User: The target is a thioredoxin-dependent peroxiredoxin from Pseudomonadota, an enzyme that reduces peroxides, and my design is a 92-residue minibinder.

Target sequence: MNETMLKIEDKIMQHPVHLTHGATASLSQLVDDYLCVFFYPRANTPGCSQESQDFSSHYEDFKALNCEVVGVSADSLKKQQNFKEKFDMPFELVADTEETLCRAFDVIKEKNMYGKKFMGIERSTFIINQKGDVMLSWRKVKVKDHAEDVLEQVKQLTDES

Starting binder: SAAAEEAYLREQARLIVEVAQDFLKAVENGAPGTDEEYEMLLHIFYSWEDAWEKFQRENPGIPADPEIVRNQREAQRLMREIERKLAERRAQ

The two are predicted to dock like this:
């Protein structure tokens, strides 16, 4: 497998997405020096709730590194808004209902349950810069300690630049 | 096409019922379920319901397929049981 860094296409970086505060924006408008984009299978489930709370608890540390945070799923805008409000999240969530971001980041994967196959969002996290370079990536994420690990890797990234 | 999308939704509804039944049977026979397995099954079903709602909204002239409706009702019943069991696991 080629281990080279992925680059997000300009058209995806400019693609308008629906944010939980009610406006649209592009990833290019959300990126500070970096943007942490975390994908979760479904809003307001226990694992997705814990992951979002973990990122929330570290949000000020991410901002200190000039790294914005955004959560993404295919849930409707209303479901994402309810999710953000329930847990008082300090960052935006994206309602990727047409799965444009999910497909661009290649996070829709085949899942097997009792011999039956379904397609769904694989829990993943990416750090991208303003040019759309994927600086760091995590796939098949397990929630425990994940947000803290992401933060540590972003610290290392900023120390090396 | 609408016909192809409807066929896909019909097949997926049937598979969801089968998987939920297999899962609940395994749990009742003592197989440990993980929180991730419970959540994945719920996620699969609710994503299907979103797609079915969208199909109906976009195709208002197509009557609801009786097989899809029947399987949706059965899946809803099974998911309520799965949600209840998940809540019981977390209360322990």
């Amino acid at each position: 497998m080629n281990e080279t860094m992925l680059k997000i296409e300009d058209k995806i970086m400019q693609h308008p997405v629906h944010l939980t505060h009610g406006a649209t924006a592009s990833l290019s408008q959300l990126v500070d020096d970096y943007l942490c984009v975390f994908f979760y299978p479904r809003a307001n489930t226990p694992g997705c709730s814990q992951e979002s709370q973990d990122f929330s608890s570290h949000y000020e540390d991410f901002k200190a590194l000039n790294c914005e945070v955004v959560g993404v799923s295919a849930d409707s805008l209303k479901k994402q808004q309810n999710f953000k409000e329930k847990f008082d999240m300090p960052f935006e969530l994206v309602a990727d209902t047409e799965e444009t971001l999910c497909r661009a980041f290649d996070v829709i994967k085949e899942k097997n349950m009792y011999g039956k196959k379904f397609m769904g969002i694989e829990r993943s996290t990416f750090i991208i810069n303003q040019k759309g370079d994927v600086m760091l990536s995590w796939r098949k994420v397990k929630v425990k300690d994940h947000a803290e690990d992401v933060l540590e890797q972003v610290k290392q990234l900023t120390d090396e630049s | 096409s609408a016909a192809a999308e409807e066929a896909y939704l019909r097949e997926q509804a049937r598979l969801i019922v089968e998987v939920a039944q297999d899962f609940l049977k395994a749990v009742e026979n003592g197989a440990p379920g993980t929180d991730e397995e419970y959540e994945m099954l719920l996620h699969i079903f609710y994503s299907w319901e979103d797609a079915w709602e969208k199909f109906q909204r976009e195709n208002p002239g197509i009557p609801a397929d009786p097989e899809i409706v029947r399987n949706q009702r059965e899946a809803q019943r099974l998911m309520r049981e799965i949600e209840r069991k998940l809540a019981e696991r977390r209360a322990q």

What does the site look like?

Model: One part is a strand region bearing target Lys111, Met113, Lys116 and Phe118, with Tyr114 in a connecting loop. The other includes target loop residues Pro41, Arg42 and Thr45, and helical Pro46, Gly47 and Lys79. The binder meets them mainly with its first two helices.

All structures and outcomes here are computed, not measured by experiment. Each variant is compared with the baseline, meaning the best design so far.

User: Relative to the starting binder, does Lys54Tyr bind more tightly or more loosely?

Model: More loosely, by prediction. Binder Lys54, on helix 2, has no stable contact with the target, and the tyrosine variant cannot be placed reliably, so the contacts do not explain the loss.

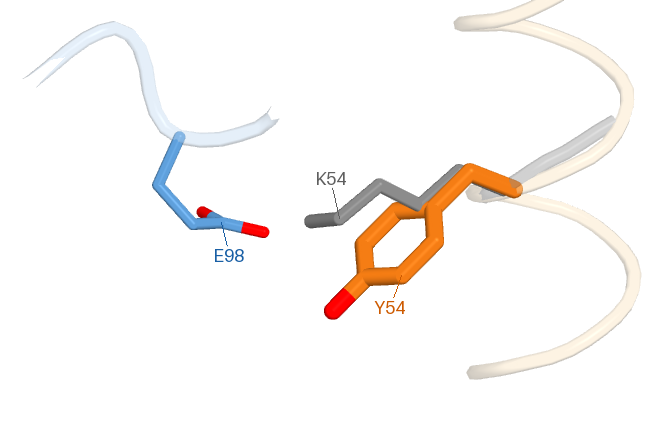
Lys54Tyr overlaid on the earlier pose near target Glu98, with the old side chain gray, the new one orange and target residues blue. These views use one predicted model apiece and draw its polar contacts as dashes; only those that persist from model to model count as bonds in the text.

User: Is it true that Glu18Trp would leave binding unaffected?

Model: No, predicted binding drops sharply. Binder Glu18, on helix 1, lies against target Lys116 and forms a salt bridge with it. The variant has no dependable binding geometry, perhaps because tryptophan removes that charge pair while adding a bulky ring.

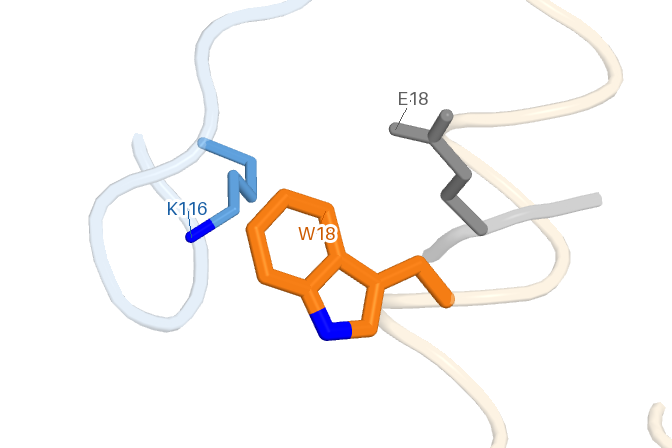
Glu18Trp beside target Lys116.

User: Evaluate Gln12Phe: better binder, worse binder, or equivalent?

Model: A worse binder in the prediction. Binder Gln12, on helix 1, only grazes target Lys117 and Phe118. An aromatic ring could in principle extend the packing there, but the variant's placement is too uncertain to show what it does.

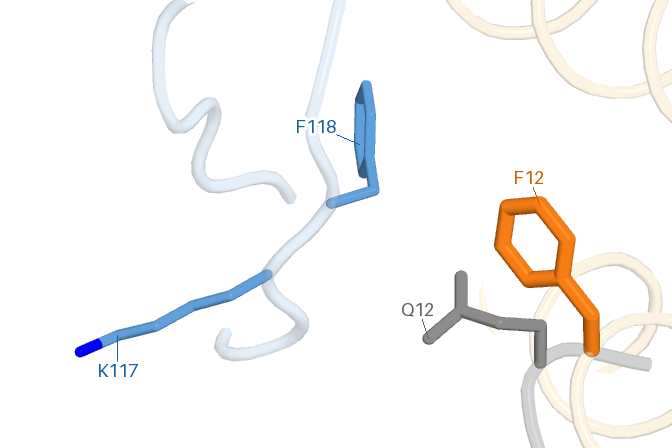
Gln12Phe with target Lys117 and Phe118.

User: Give me a call on Leu15His: keep, cut, or indifferent?

Model: Keep; predicted binding improves, making this the baseline. On helix 1, histidine rests against target Lys116 and Phe118, as leucine does. Binder Gln12 gains packing with target Phe118, while binder Glu18 loses its packing with target Lys116. A flat, polar ring may suit this mix of charged and aromatic neighbours better than leucine.

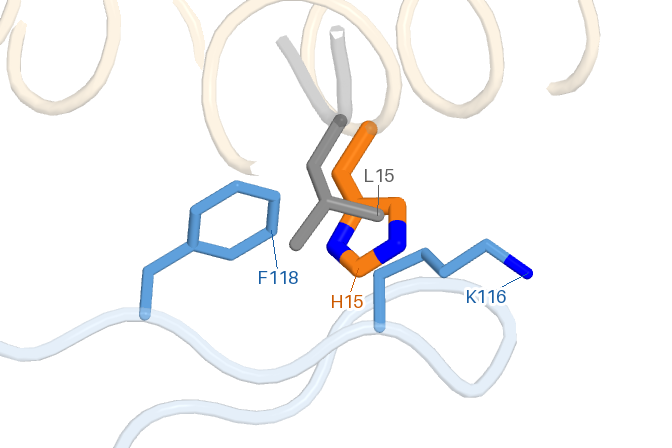
Leu15His with target Lys116 and Phe118.

User: Is Ile44Leu worth synthesizing if my goal is tighter binding?

Model: No, it is predicted to bind worse, so isoleucine stays. Both side chains reach from helix 2 to target Phe118. Binder Glu37 and Glu39 gain hydrogen bonds to target Tyr114 and Thr45, respectively. However, binder Gln12 and Ile16 lose their packing with target Phe118, as does binder Val19 with target Tyr114. Moving the side chain's branch may disturb how helix 1 sits.

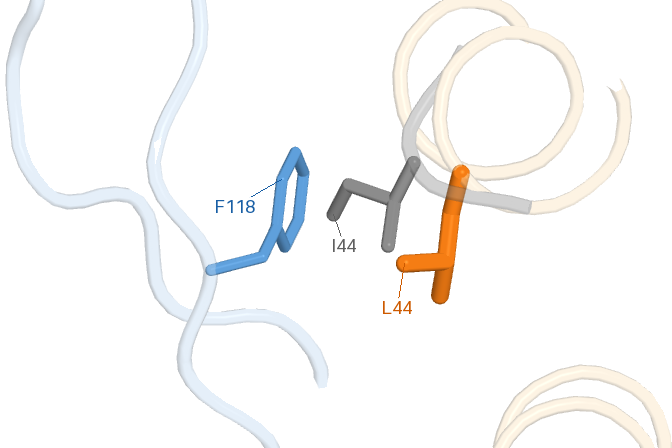
Ile44Leu beside target Phe118.

User: Relative to the baseline, is Met40Glu tighter or looser?

Model: Tighter, as modelled, and it carries forward. Binder Met40, on helix 2, lies against target Lys111 and Met113. Glutamate retains the methionine contact and forms a salt bridge with the lysine, a plausible source of the gain. Binder Glu18 also recovers its packing with target Lys116, and binder Glu39 gains packing and a hydrogen bond with target Thr45.

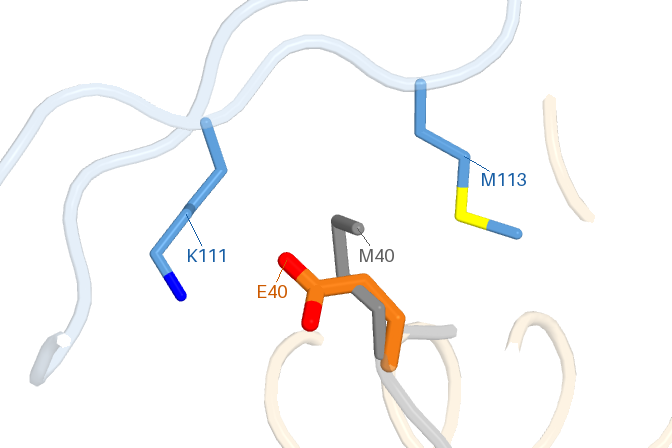
Met40Glu with target Lys111 and Met113.

User: Would Tyr46Leu leave binding unaffected?

Model: No, binding is expected to rise, and the mutation joins the baseline. Either residue at this helix 2 position leans on target Arg42, while binder Glu39 loses its contacts with target Thr45 in the variant. The smaller leucine may fit the arginine's hydrocarbon stem more easily, though the contacts offer no clear explanation.

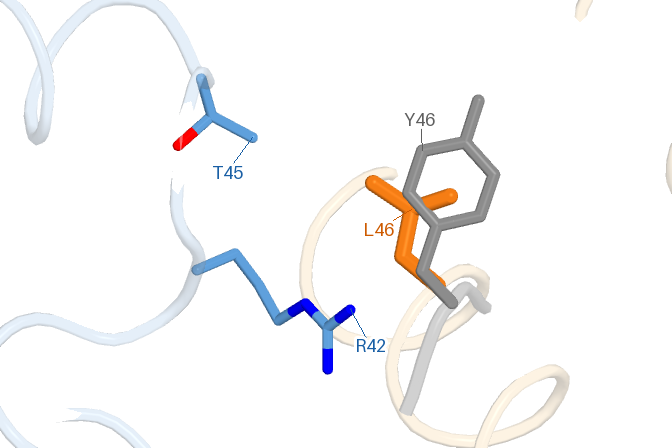
Tyr46Leu with target Arg42 and Thr45.

User: Evaluate His43Glu: better, worse, or equivalent?

Model: About equivalent in predicted binding, so histidine stays. Binder His43, on helix 2, nestles against target Pro41, Arg42 and Thr45 and hydrogen bonds to the threonine. Glutamate keeps the first two contacts but trades the threonine for salt bridges with target Lys111 and Arg123. The gains and losses may cancel.

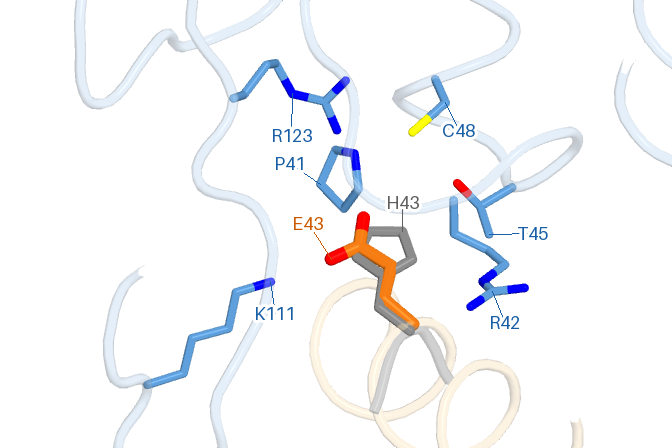
His43Glu among target Pro41, Arg42, Thr45, Lys111 and Arg123.

User: What is your call on Glu39Ala: keep, cut, or indifferent?

Model: Cut; predicted binding worsens greatly. Binder Glu39, on helix 2, sits against target Pro46 and hydrogen bonds to the backbone of target Gly47. Alanine makes no lasting contact. Backbone amides near the start of a helix are good partners for a carboxylate, so the mutation probably removes an anchor.

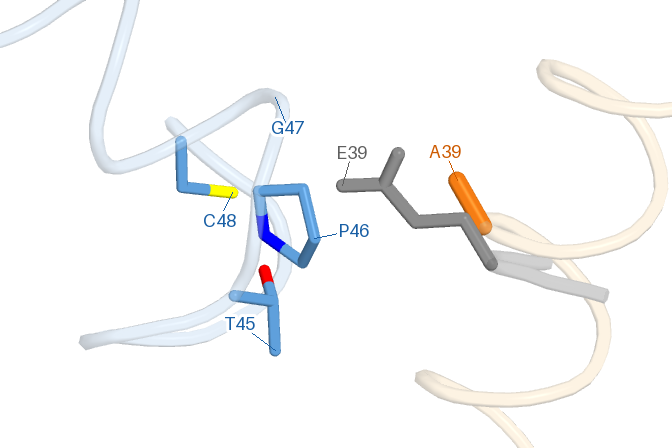
Glu39Ala with target Thr45, Pro46, Gly47 and Cys48.

User: Now that the baseline also has Glu40 and Leu46, is Ile44Leu worth synthesizing?

Model: No, here it is predicted to bind far worse. Binder Ile44 now touches both target Met113 and Phe118, whereas leucine reaches only the phenylalanine. Binder Ile16 again loses contact with that ring. Losses in both backgrounds suggest that isoleucine's shape matters beyond its hydrophobicity.

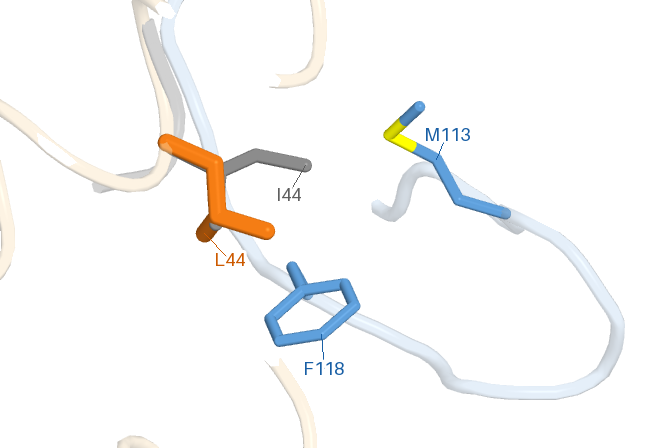
Ile44Leu with target Met113 and Phe118.

User: Is Lys54Arg tighter or looser than the baseline?

Model: Neither; computed affinity is about the same, and lysine stays. In this baseline, binder Lys54 just brushes target Glu98, and arginine finds no consistent partner. Exchanging positive side chains at the edge of the interface seems to matter little.

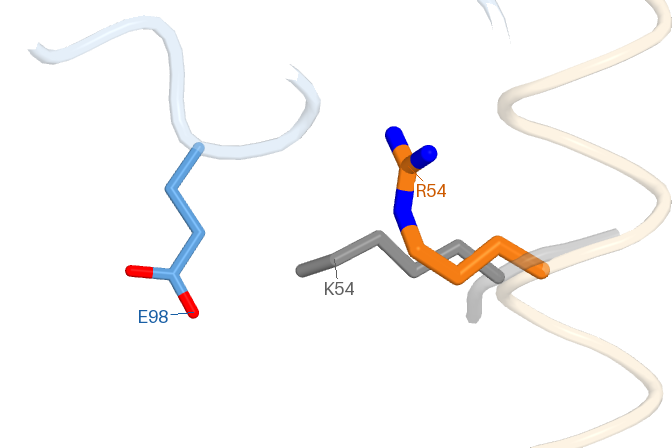
Lys54Arg near target Glu98.

User: Is it true that Asp50Glu would leave binding unaffected?

Model: Yes, essentially, according to the prediction. Binder Asp50, on helix 2, forms salt bridges with target Arg42 and Lys79 but lies near the negative target Asp75. The longer glutamate keeps the lysine bridge, escapes the like charge and hydrogen bonds to the backbone of target Ser76. Losing the arginine bridge may offset those benefits, and aspartate remains.

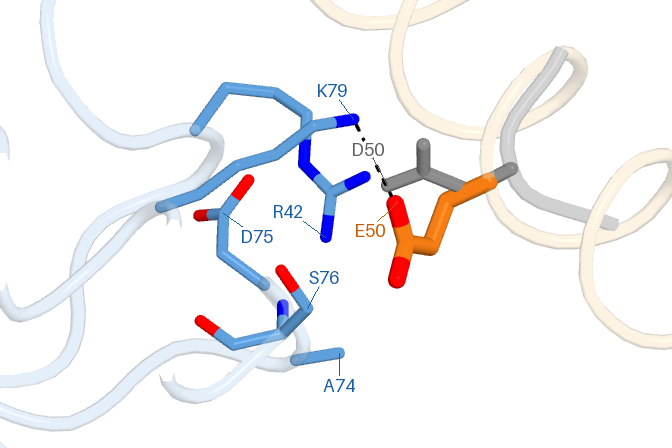
Asp50Glu among target Arg42, Asp75, Ser76 and Lys79.

User: How does Glu36Gln rate: better, worse, or equivalent?

Model: Equivalent as modelled, leaving the baseline unchanged. Binder Glu36, on helix 2, has no persistent target contact in this design, and glutamine only skims target Lys142. The charge here appears to contribute little.

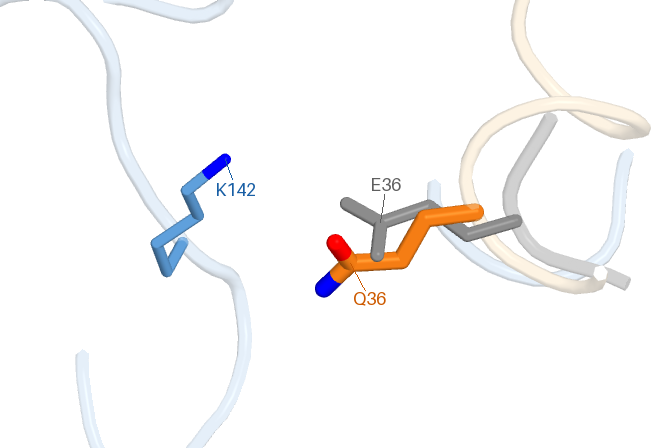
Glu36Gln near target Lys142.

User: Keep, cut, or indifferent on Val19Trp?

Model: Cut; expected binding falls steeply. Binder Val19, on helix 1, tucks against target Met113, Lys116 and Phe118. With tryptophan, no reliable arrangement of the complex emerges. Its double ring is probably too large for the space valine occupies.

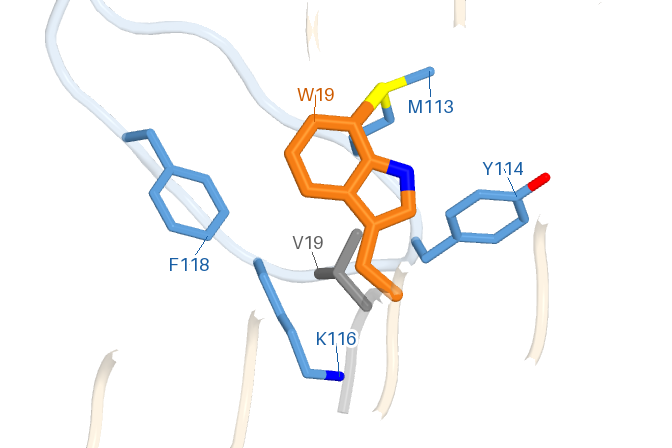
Val19Trp among target Met113, Tyr114, Lys116 and Phe118.

User: Is Asp22Ser worth making for tighter binding?

Model: Probably not; predicted binding looks unchanged, so aspartate stays. Both side chains contact target Tyr114 from helix 1, although binder Glu18 loses its packing with target Lys116 in the variant. The tyrosine contact does not seem to require a negative charge.

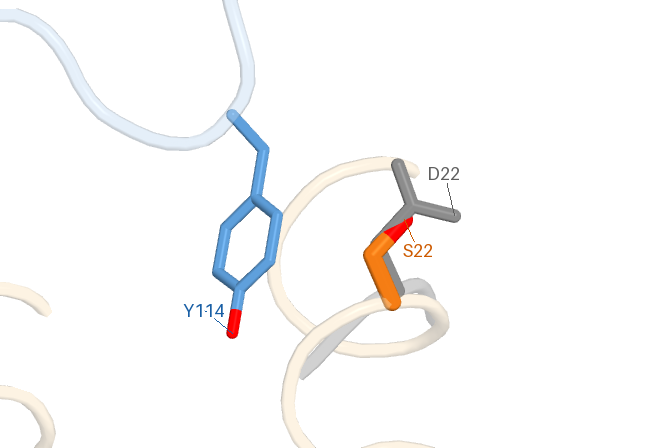
Asp22Ser beside target Tyr114.

User: Against the baseline, is Val19Ile tighter or looser?

Model: Looser, by prediction, so valine stays. Isoleucine still meets target Met113, Lys116 and Phe118, but packing is lost between binder His15 and target Phe118, and between binder Glu18 and target Lys116. Even one extra carbon may nudge neighbouring residues away, which fits the larger loss with tryptophan.

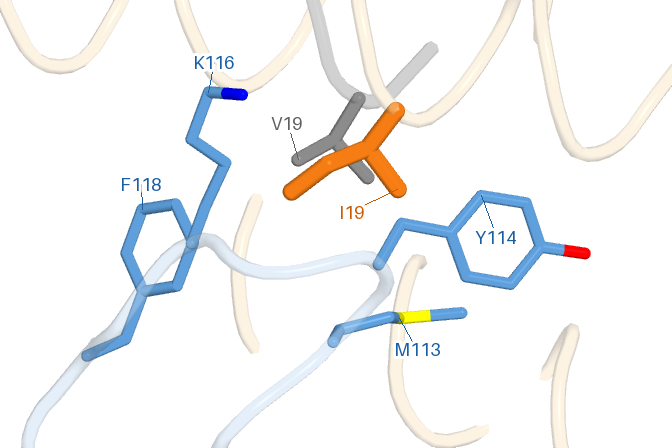
Val19Ile among target Met113, Tyr114, Lys116 and Phe118.

User: Would binding be unaffected by Phe23Leu?

Model: No, predicted binding rises, and this becomes the baseline. Binder Phe23, on helix 1, rests against target Tyr114, whereas leucine hardly reaches it. Reduced contact does not itself explain a gain, but the smaller side chain might give the tyrosine room to settle.

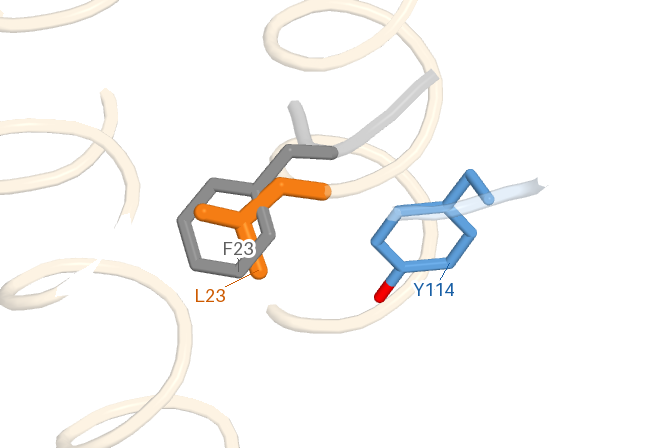
Phe23Leu beside target Tyr114.

User: Which design is best overall?

Model: The one carrying Leu15His + Phe23Leu + Met40Glu + Tyr46Leu. It is predicted to bind far better than the start, and its interface is modelled with confidence.

Final sequence: SAAAEEAYLREQARHIVEVAQDLLKAVENGAPGTDEEYEELLHIFLSWEDAWEKFQRENPGIPADPEIVRNQREAQRLMREIERKLAERRAQ

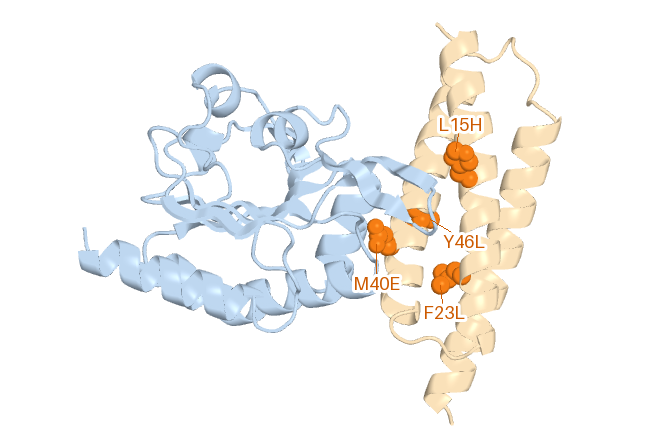
The whole final complex, with the target pale blue, the binder pale orange and side chains that differ from the start as orange spheres.

User: What does this target want from a binder?

Model: The predictions favor closely fitted hydrophobic packing on target Met113 and Phe118, supplied by binder Val19 and Ile44. Next to them, they favor binder His15 against target Lys116 and Phe118, with binder Glu18 pairing with that lysine.

On helix 2, they favor binder Glu39 reaching the backbone of target Gly47, and glutamate over methionine at binder position 40. That glutamate forms a salt bridge with target Lys111 when introduced, though the final model shows only packing. Leucine is preferred to the original aromatics at binder positions 23 and 46, beside target Tyr114 and Arg42, respectively.

There is more freedom elsewhere in the binder: histidine or glutamate serves at 43, either acid serves at 50, and the polar swaps at 22 and 36 change little, as does arginine at 54.

The predictions argue against enlarging binder position 19, using leucine at 44, trimming 39 to alanine, or introducing the aromatics tried at 12, 18 and 54. At this site they tend to favor a close fit and well-placed polar groups over added bulk.